# Around an exposed leucine: shaping a minibinder for an HPr domain

A leucine juts from a short helix on the target, an HPr domain-containing protein from Bacillales. With a neighboring phenylalanine and isoleucine, it forms a hydrophobic patch that a 92-residue minibinder is modelled to cover. All structures here are computer models, and every effect on binding is predicted from them rather than measured.

Target sequence: MPVQTMDITVNISEDQTITGLSQLIQPYKSEIYLKKLVRGSVIEVNLKSFLGLITLQLSNGDRLTVRAVGEDSEAAIKEVVEFLS

Starting binder: SRLRLDEADAEYLVEEHKKIRDAVPNPELKRLAQELIDALEQMDQDRAIEVLRKMAKVFVRDGEEAYRDYFPPVDLEAFKALYKVVMAEENQ

Folding the sequences together gives this model.
């Protein structure tokens, strides 16, 4: 399975919501993971987990690793990175 | 700015956690599920996070097998990740 990974700094507007991110990735079959280092611990969540996204607390300035796995991973990661940065 | 929970997300999660509240045998987790429902109905994302942190501790304390039938796999993984963060903060 193709894998794409990108490190970004989160930069989102007040209009951007969890639903917006979920709808953005709906056409893609790739699994997408968001990883954030919090006080020396790694928290990585599947983007499809609403509980995970809530607990991740993505905020502007956060450093994040995006990992997409699947045949459409290159297109999927581009969309997610554009949304979050 | 923080990635926000909107009303559609909250409504979905409320319905899912009503099912969890009704199904789990553990009274503490039933109460926490109700607290989460209350926070989500008020769109109180910070309170919801506080409740999720408590749920993560109960989840790990009792063993994930106790709750595997009530939560989707992606959410079980989220609780395990959240637990690591909670415990790292408490050891400071």
């Amino acid at each position: 399975m193709p894998v794409q990974t990108m490190d970004i700094t989160v930069n989102i507007s007040e209009d951007q919501t969890i639903t917006g991110l979920s709808q953005l990735i709906q056409p893609y079959k790739s699994e997408i993971y968001l990883k954030k280092l919090v006080r020396g611990s790694v928290i990585e969540v599947n983007l499809k987990s609403f509980l995970g996204l809530i607990t991740l607390q993505l905020s502007n300035g956060d450093r994040l690793t995006v990992r997409a796995v699947g045949e459409d991973s290159e297109a999927a990661i581009k969309e997610v990175v554009e949304f979050l940065s | 700015s923080r990635l926000r929970l909107d009303e559609a997300d909250a409504e979905y999660l409320v319905e899912e956690h009503k099912k969890i509240r009704d199904a789990v045998p553990n009274p503490e987790l039933k109460r926490l599920a109700q607290e989460l429902i209350d926070a989500l109905e008020q769109m109180d994302q910070d309170r919801a996070i506080e409740v999720l942190r408590k749920m993560a501790k109960v989840f790990v304390r009792d063993g994930e097998e106790a709750y595997r039938d009530y939560f989707p796999p992606v959410d079980l993984e989220a609780f395990k990740a959240l637990y690591k963060v909670v415990m790292a903060e408490e050891n400071q």

That leucine is target L51, and its neighbors are F50 and I54. The binder's helices 1, 3 and 5 surround them, while its N-terminal loop lies between the target's I12–T19 and L58–N60 segments. Each design below makes substitutions in the reference, meaning the best binder so far, and is compared with it. Substitutions carry forward only when a design becomes the reference.

## Around target L51 and the edges of the site

Q: Binder A78, in helix 5, grazes target S49 and G52, while binder E89 rests against target R39. What does A78R/E89S do?

A: It brings a large predicted loss. The binder cannot be placed reliably, so there are no new contacts to interpret. Arginine may be too big for the space alanine occupies, though the two substitutions are not tested separately.

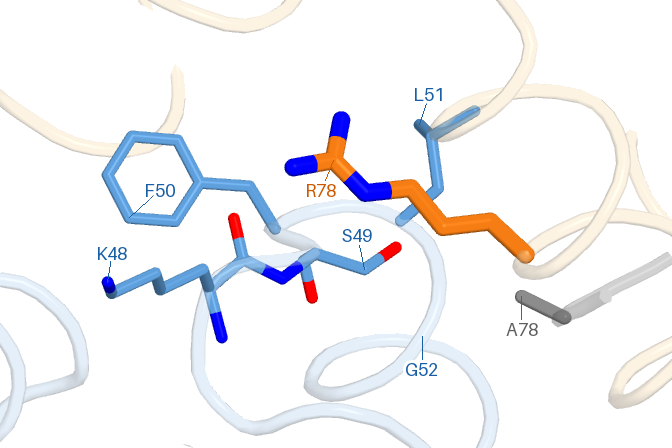
A78R, laid onto the earlier design's pose near target S49, L51 and G52, with the old side chain gray, the new one orange and target residues blue. The close-ups each come from a single predicted structure, whose polar contacts are dashed; the text follows the consensus of the predictions, so the two can differ.

Q: Binder S1 shares a backbone hydrogen bond with target N60, and binder F79 lies against target L51. How does S1N/F79Y fare?

A: Predicted binding is reduced. N1 keeps the backbone bond, adds one to the backbone of target I12 and touches target E14. Y79 still meets target L51. Its hydroxyl may be unwelcome in nonpolar surroundings, but either substitution could be responsible.

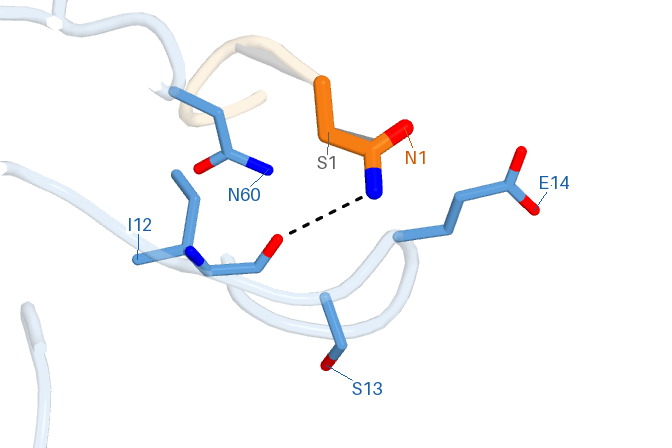
S1N beside target I12, S13, E14 and N60.

Q: Binder H17 reaches target L51 from helix 1. What happens with H17Y?

A: It is predicted to be deleterious. Tyrosine touches the same leucine, while binder Q92 loses hold of target R39. The larger ring might shift the binder, but the local contacts offer no clear explanation.

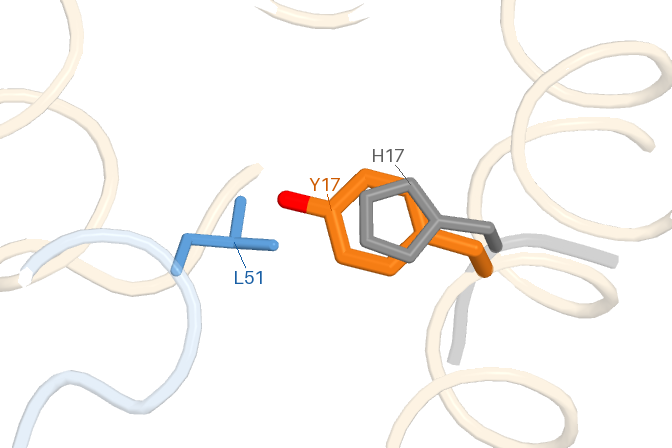
H17Y next to target L51.

Q: Binder R4 touches target T17 and hydrogen-bonds to the backbone of target E14 and I18. What if it changes along with S1, the partner of target N60, in S1L/R4H?

A: The pair is predicted to be neutral. L1 gains contact with target S13 and E14, while H4 gives up the bond to E14. Both keep their backbone-to-backbone bonds, which may matter more here than the side chains.

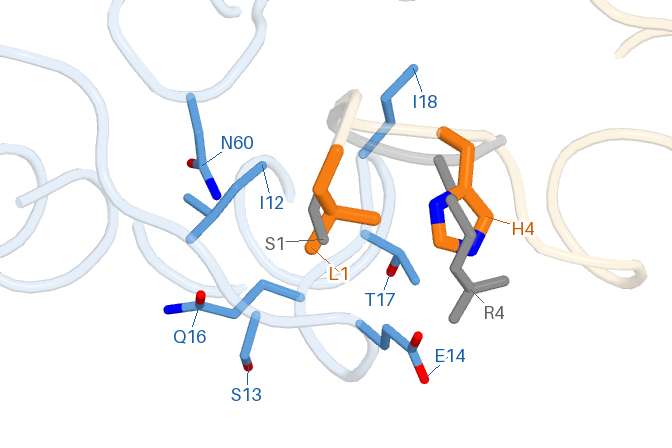
S1L and R4H near target S13, E14, T17, I18 and N60.

Q: E89Q removes the charge from the binder residue lying against target R39. Does it matter?

A: Predicted binding is unchanged. Q89 has no persistent contact with the target, which suggests that this peripheral interaction contributes little.

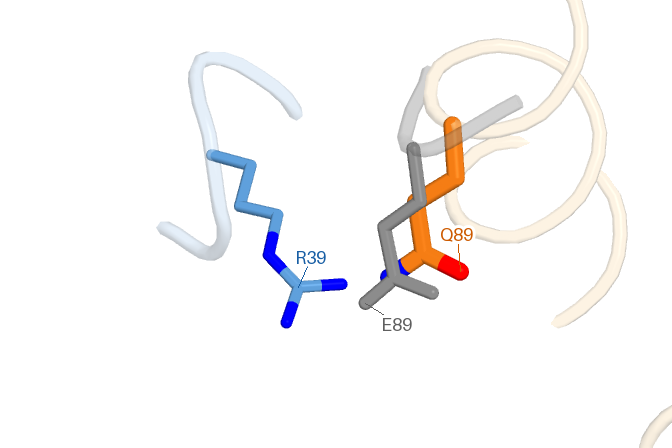
E89Q near target R39.

## Facing target I54, T55 and Q57

Q: Binder L82, in helix 5, leans on target T55. What is the effect of L82S?

A: The prediction is neutral. Serine only brushes target T55. Elsewhere, binder A78 gains contact with target L51 as binder F79 loses it, and binder K84 reaches target I43. The helix seems to resettle, perhaps offsetting the lost packing.

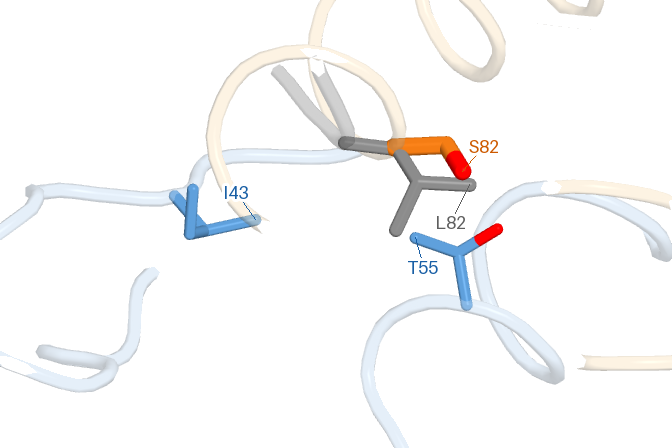
L82S near target I43 and T55.

Q: Binder L5 touches target I54, and binder I49, in helix 3, touches target I54 and Q57. What comes of L5I/I49Q?

A: There is no clear predicted change. I5 adds contact with target I18. Q49 leaves target I54 and hydrogen-bonds to target Q57 and the T55 backbone. Those bonds may only repay the cost of taking an amide out of water.

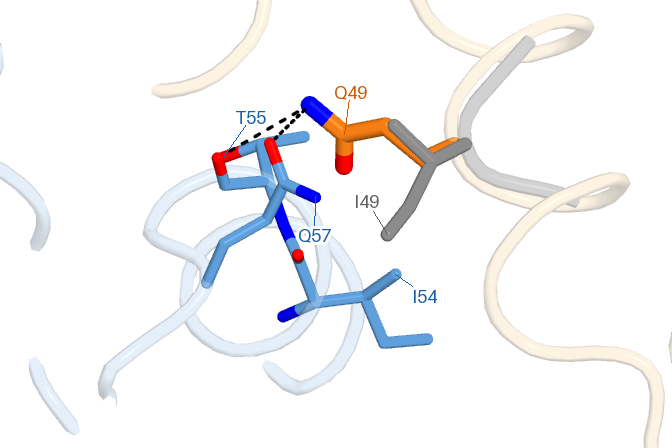
I49Q beside target I54, T55 and Q57.

Q: I49V/K84E changes that same isoleucine along with binder K84, which skims target S41 and V42. How does it compare?

A: Predicted binding is improved, and this design becomes the reference. V49 still contacts target I54 and Q57, while E84 has no lasting target contact. Binder E89 forms a salt bridge with target R39 and binder L5 reaches target I18, though binder Y12 and Q92 lose contacts.

Valine may fit more comfortably while staying nonpolar, or replacing lysine with glutamate may suit the positive charge of target R39. Neither substitution can be credited alone.

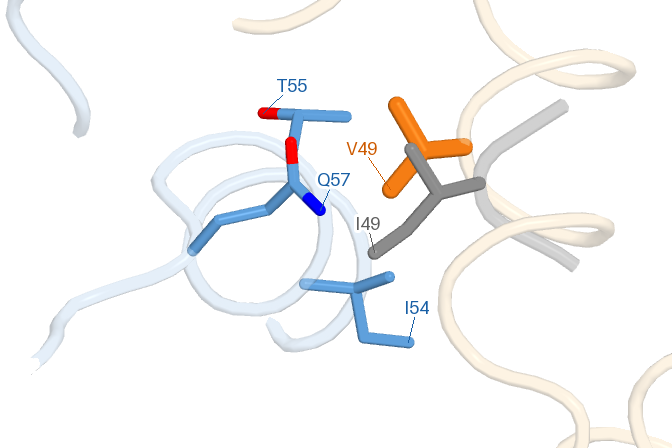
I49V beside target I54, T55 and Q57.

## The hydrophobic patch and its polar rim

Q: In the new reference, binder R4 still bonds to the backbone of target E14 and I18. What does R4K do?

A: It is predicted to be neutral. Lysine drops the bond to target E14 and retains the backbone pairing with target I18. As with histidine, the main chain appears to do the useful work.

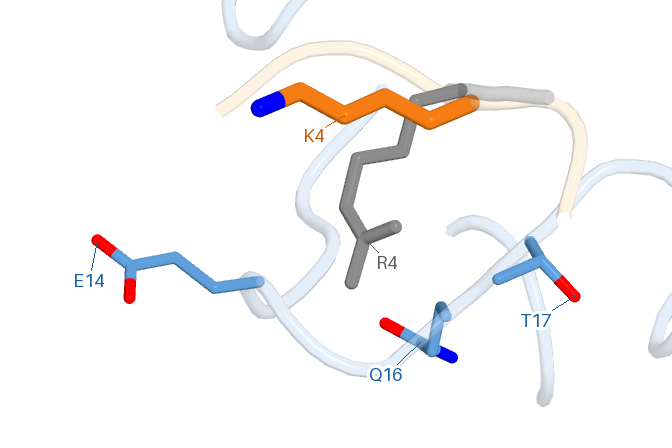
R4K near target E14, Q16 and T17.

Q: Binder F79 sets its aromatic ring against target L51. What follows from F79R?

A: The result is a predicted loss. Arginine still reaches that leucine, but binder H17 no longer does, and binder L52 parts from target I54. A charged group probably suits this greasy patch poorly, a reading consistent with the earlier design containing the more polar tyrosine.

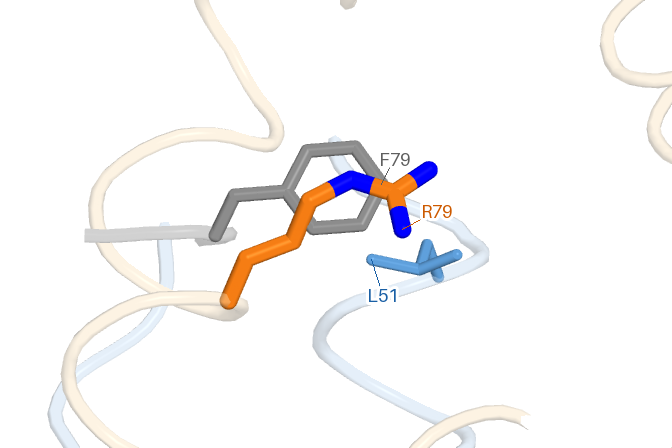
F79R next to target L51.

Q: Binder Q45, in helix 3, makes only glancing contact with target I54. How does Q45V fare?

A: Predicted binding stays about the same. Valine also just grazes target I54, so it probably buries little surface. The salt bridge between binder E89 and target R39 disappears, again suggesting that this contact is dispensable.

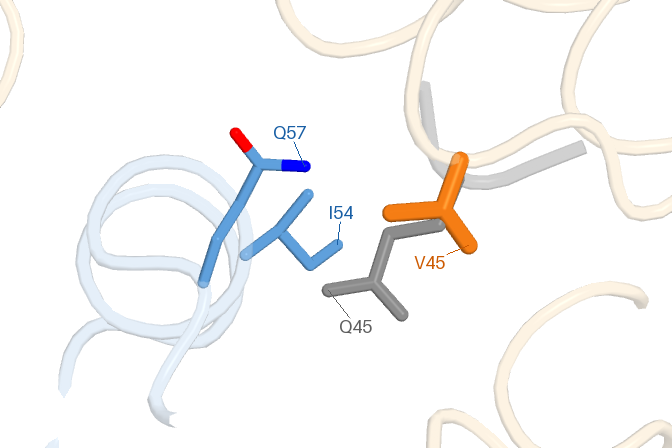
Q45V near target I54 and Q57.

Q: Q45L/V74E changes that glutamine together with binder V74, which sits against target N46 and S49. What is the result?

A: This pair is predicted to be neutral. L45 finds no stable target contact. E74 keeps valine's partners and adds target K48, but forms no salt bridge with it. Opposite charges that merely touch at a watery edge may offer little.

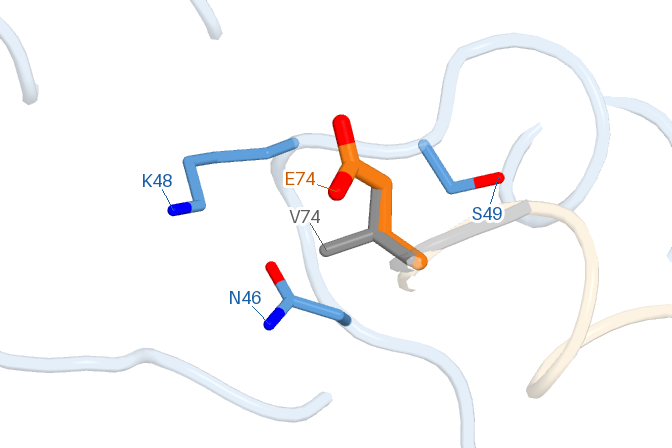
V74E beside target N46, K48 and S49.

Q: Binder D46 hydrogen-bonds to target Q57. What changes with D46N?

A: Predicted binding holds steady. Asparagine makes a hydrogen bond to the same glutamine, so this interaction does not appear to need a negative charge.

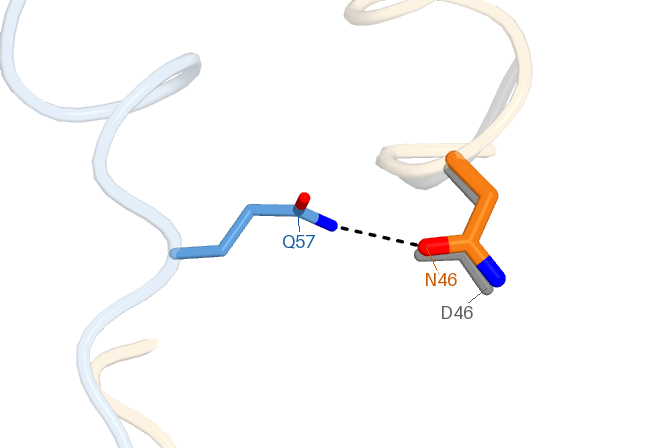
D46N next to target Q57.

Q: Binder P72 lies in a loop and has no regular contact with the target. What does P72E do?

A: Neither a gain nor a loss is predicted. Glutamate also stays clear of the target, which likely explains why so different a side chain is tolerated.

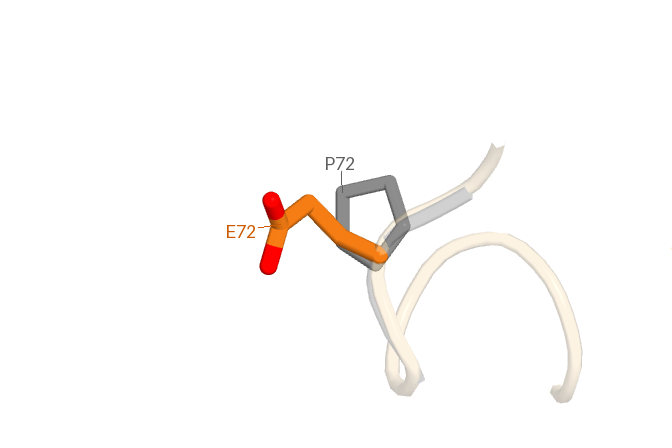
P72E, with no target residue close enough to be drawn.

## The N-terminal loop and helix 1

Q: Binder D9, in helix 1, hydrogen-bonds to the side chain and backbone of target T19 and touches target F50. What happens with D9L?

A: It is predicted to be beneficial, and D9L joins I49V/K84E in the reference. Leucine gives up the hydrogen bonds and nestles against target I18 and F50, while binder D6 bonds to target T19.

The likely reason is that burying a carboxylate beside nonpolar groups is costly, even when it makes hydrogen bonds. Leucine can cover those groups without that penalty.

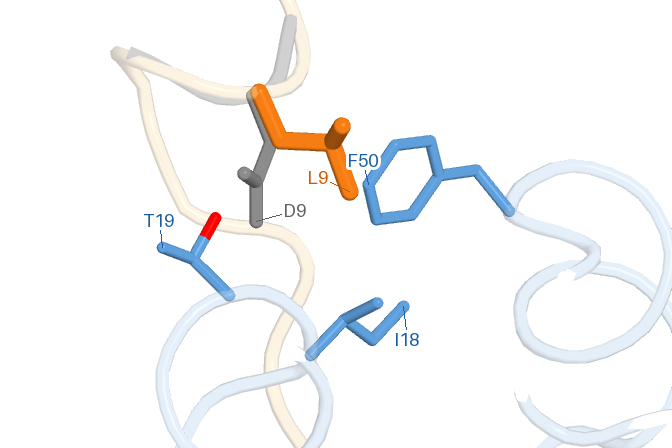
D9L beside target I18, T19 and F50.

Q: Binder L3 sits among target I12, Q16, T17, I18, L58 and F83, and pairs its backbone with that of L58. How does L3R compare?

A: Predicted binding is reduced. Arginine merely brushes target E14 and T17, and the loop loses its backbone bonds to target L58, N60 and Q16. The largely hydrophobic pocket seems to reject the charge, depriving the loop of an anchor.

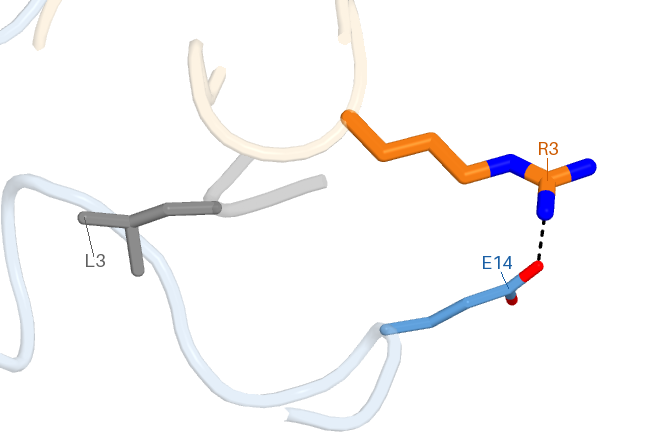
L3R near target E14, with the old binder laid onto the new pose.

Q: Binder D6 touches target T17 and hydrogen-bonds to target T19, while binder L13 rests on target F50. What does D6H/L13S do?

A: The pair is predicted to be deleterious. H6 bonds instead to the backbone of target L58, and S13 only skims target F50 and I54. Binder L3 also loses contact with target I12 and Q16, suggesting a displaced loop. The cause could be the lost hydrogen bonds, the lost hydrophobic cover or both.

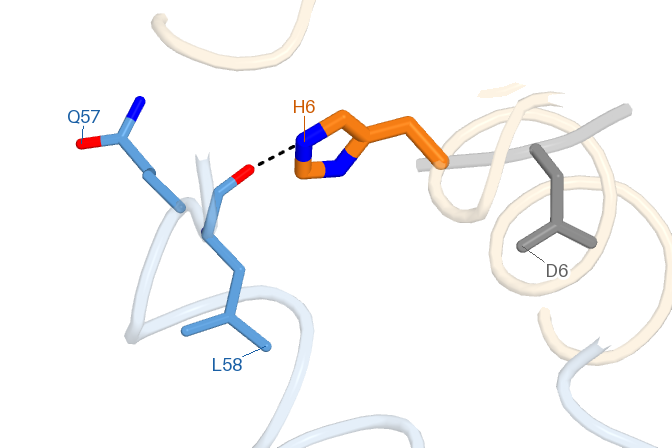
D6H near target Q57 and L58, with the old binder laid onto the new pose.

Q: Binder L5 lies against target I54. What does L5I do on its own?

A: Predicted binding is unchanged. Isoleucine keeps that contact, with some contacts gained and others lost elsewhere. The two similarly sized nonpolar side chains appear interchangeable here.

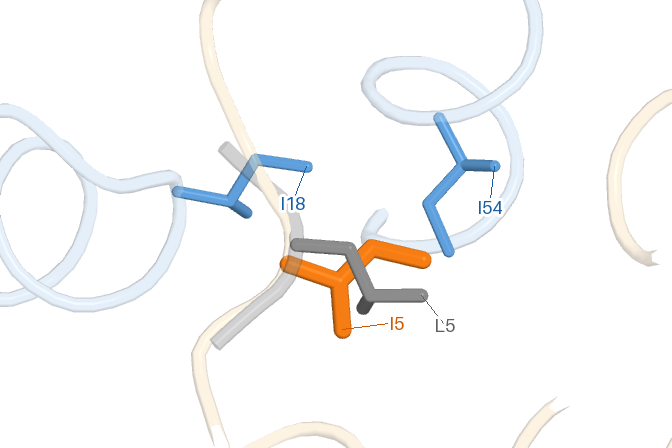
L5I near target I18 and I54.

## The whole interface

The best design overall carries D9L/I49V/K84E. It shows a large predicted gain over the starting binder, and its interface is modelled with confidence.

Final binder: SRLRLDEALAEYLVEEHKKIRDAVPNPELKRLAQELIDALEQMDQDRAVEVLRKMAKVFVRDGEEAYRDYFPPVDLEAFKALYEVVMAEENQ

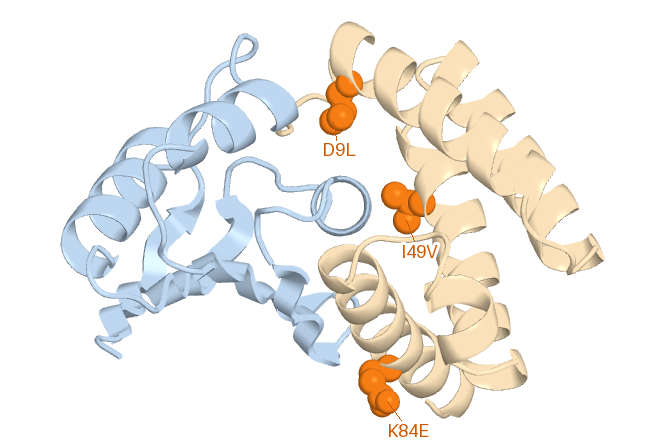
The final complex, with the target pale blue, the binder pale orange and the side chains changed by D9L/I49V/K84E as orange spheres.

The predictions favor a binder that covers the target's hydrophobic surface with nonpolar side chains of fitting size. The clearest cases are leucine at binder position 3, in the pocket lined by target I12, I18, L58 and F83; leucine at 9, against target I18 and F50; and phenylalanine at 79, against target L51. Histidine is preferred to tyrosine at binder position 17. Paired substitutions give less certain support for binder L13, V49, E84 and a small residue at 78.

Among polar contacts, the models favor keeping the N-terminal loop's backbone bonds, and probably the bonds from binder D6 to target T19. Binder positions 4, 45, 46, 72, 74 and 82 tolerate the replacements tried, and the salt bridge to target R39 looks optional. The predictions argue mainly against charge at binder positions 3, 9 and 79, and more tentatively against extra bulk around target L51.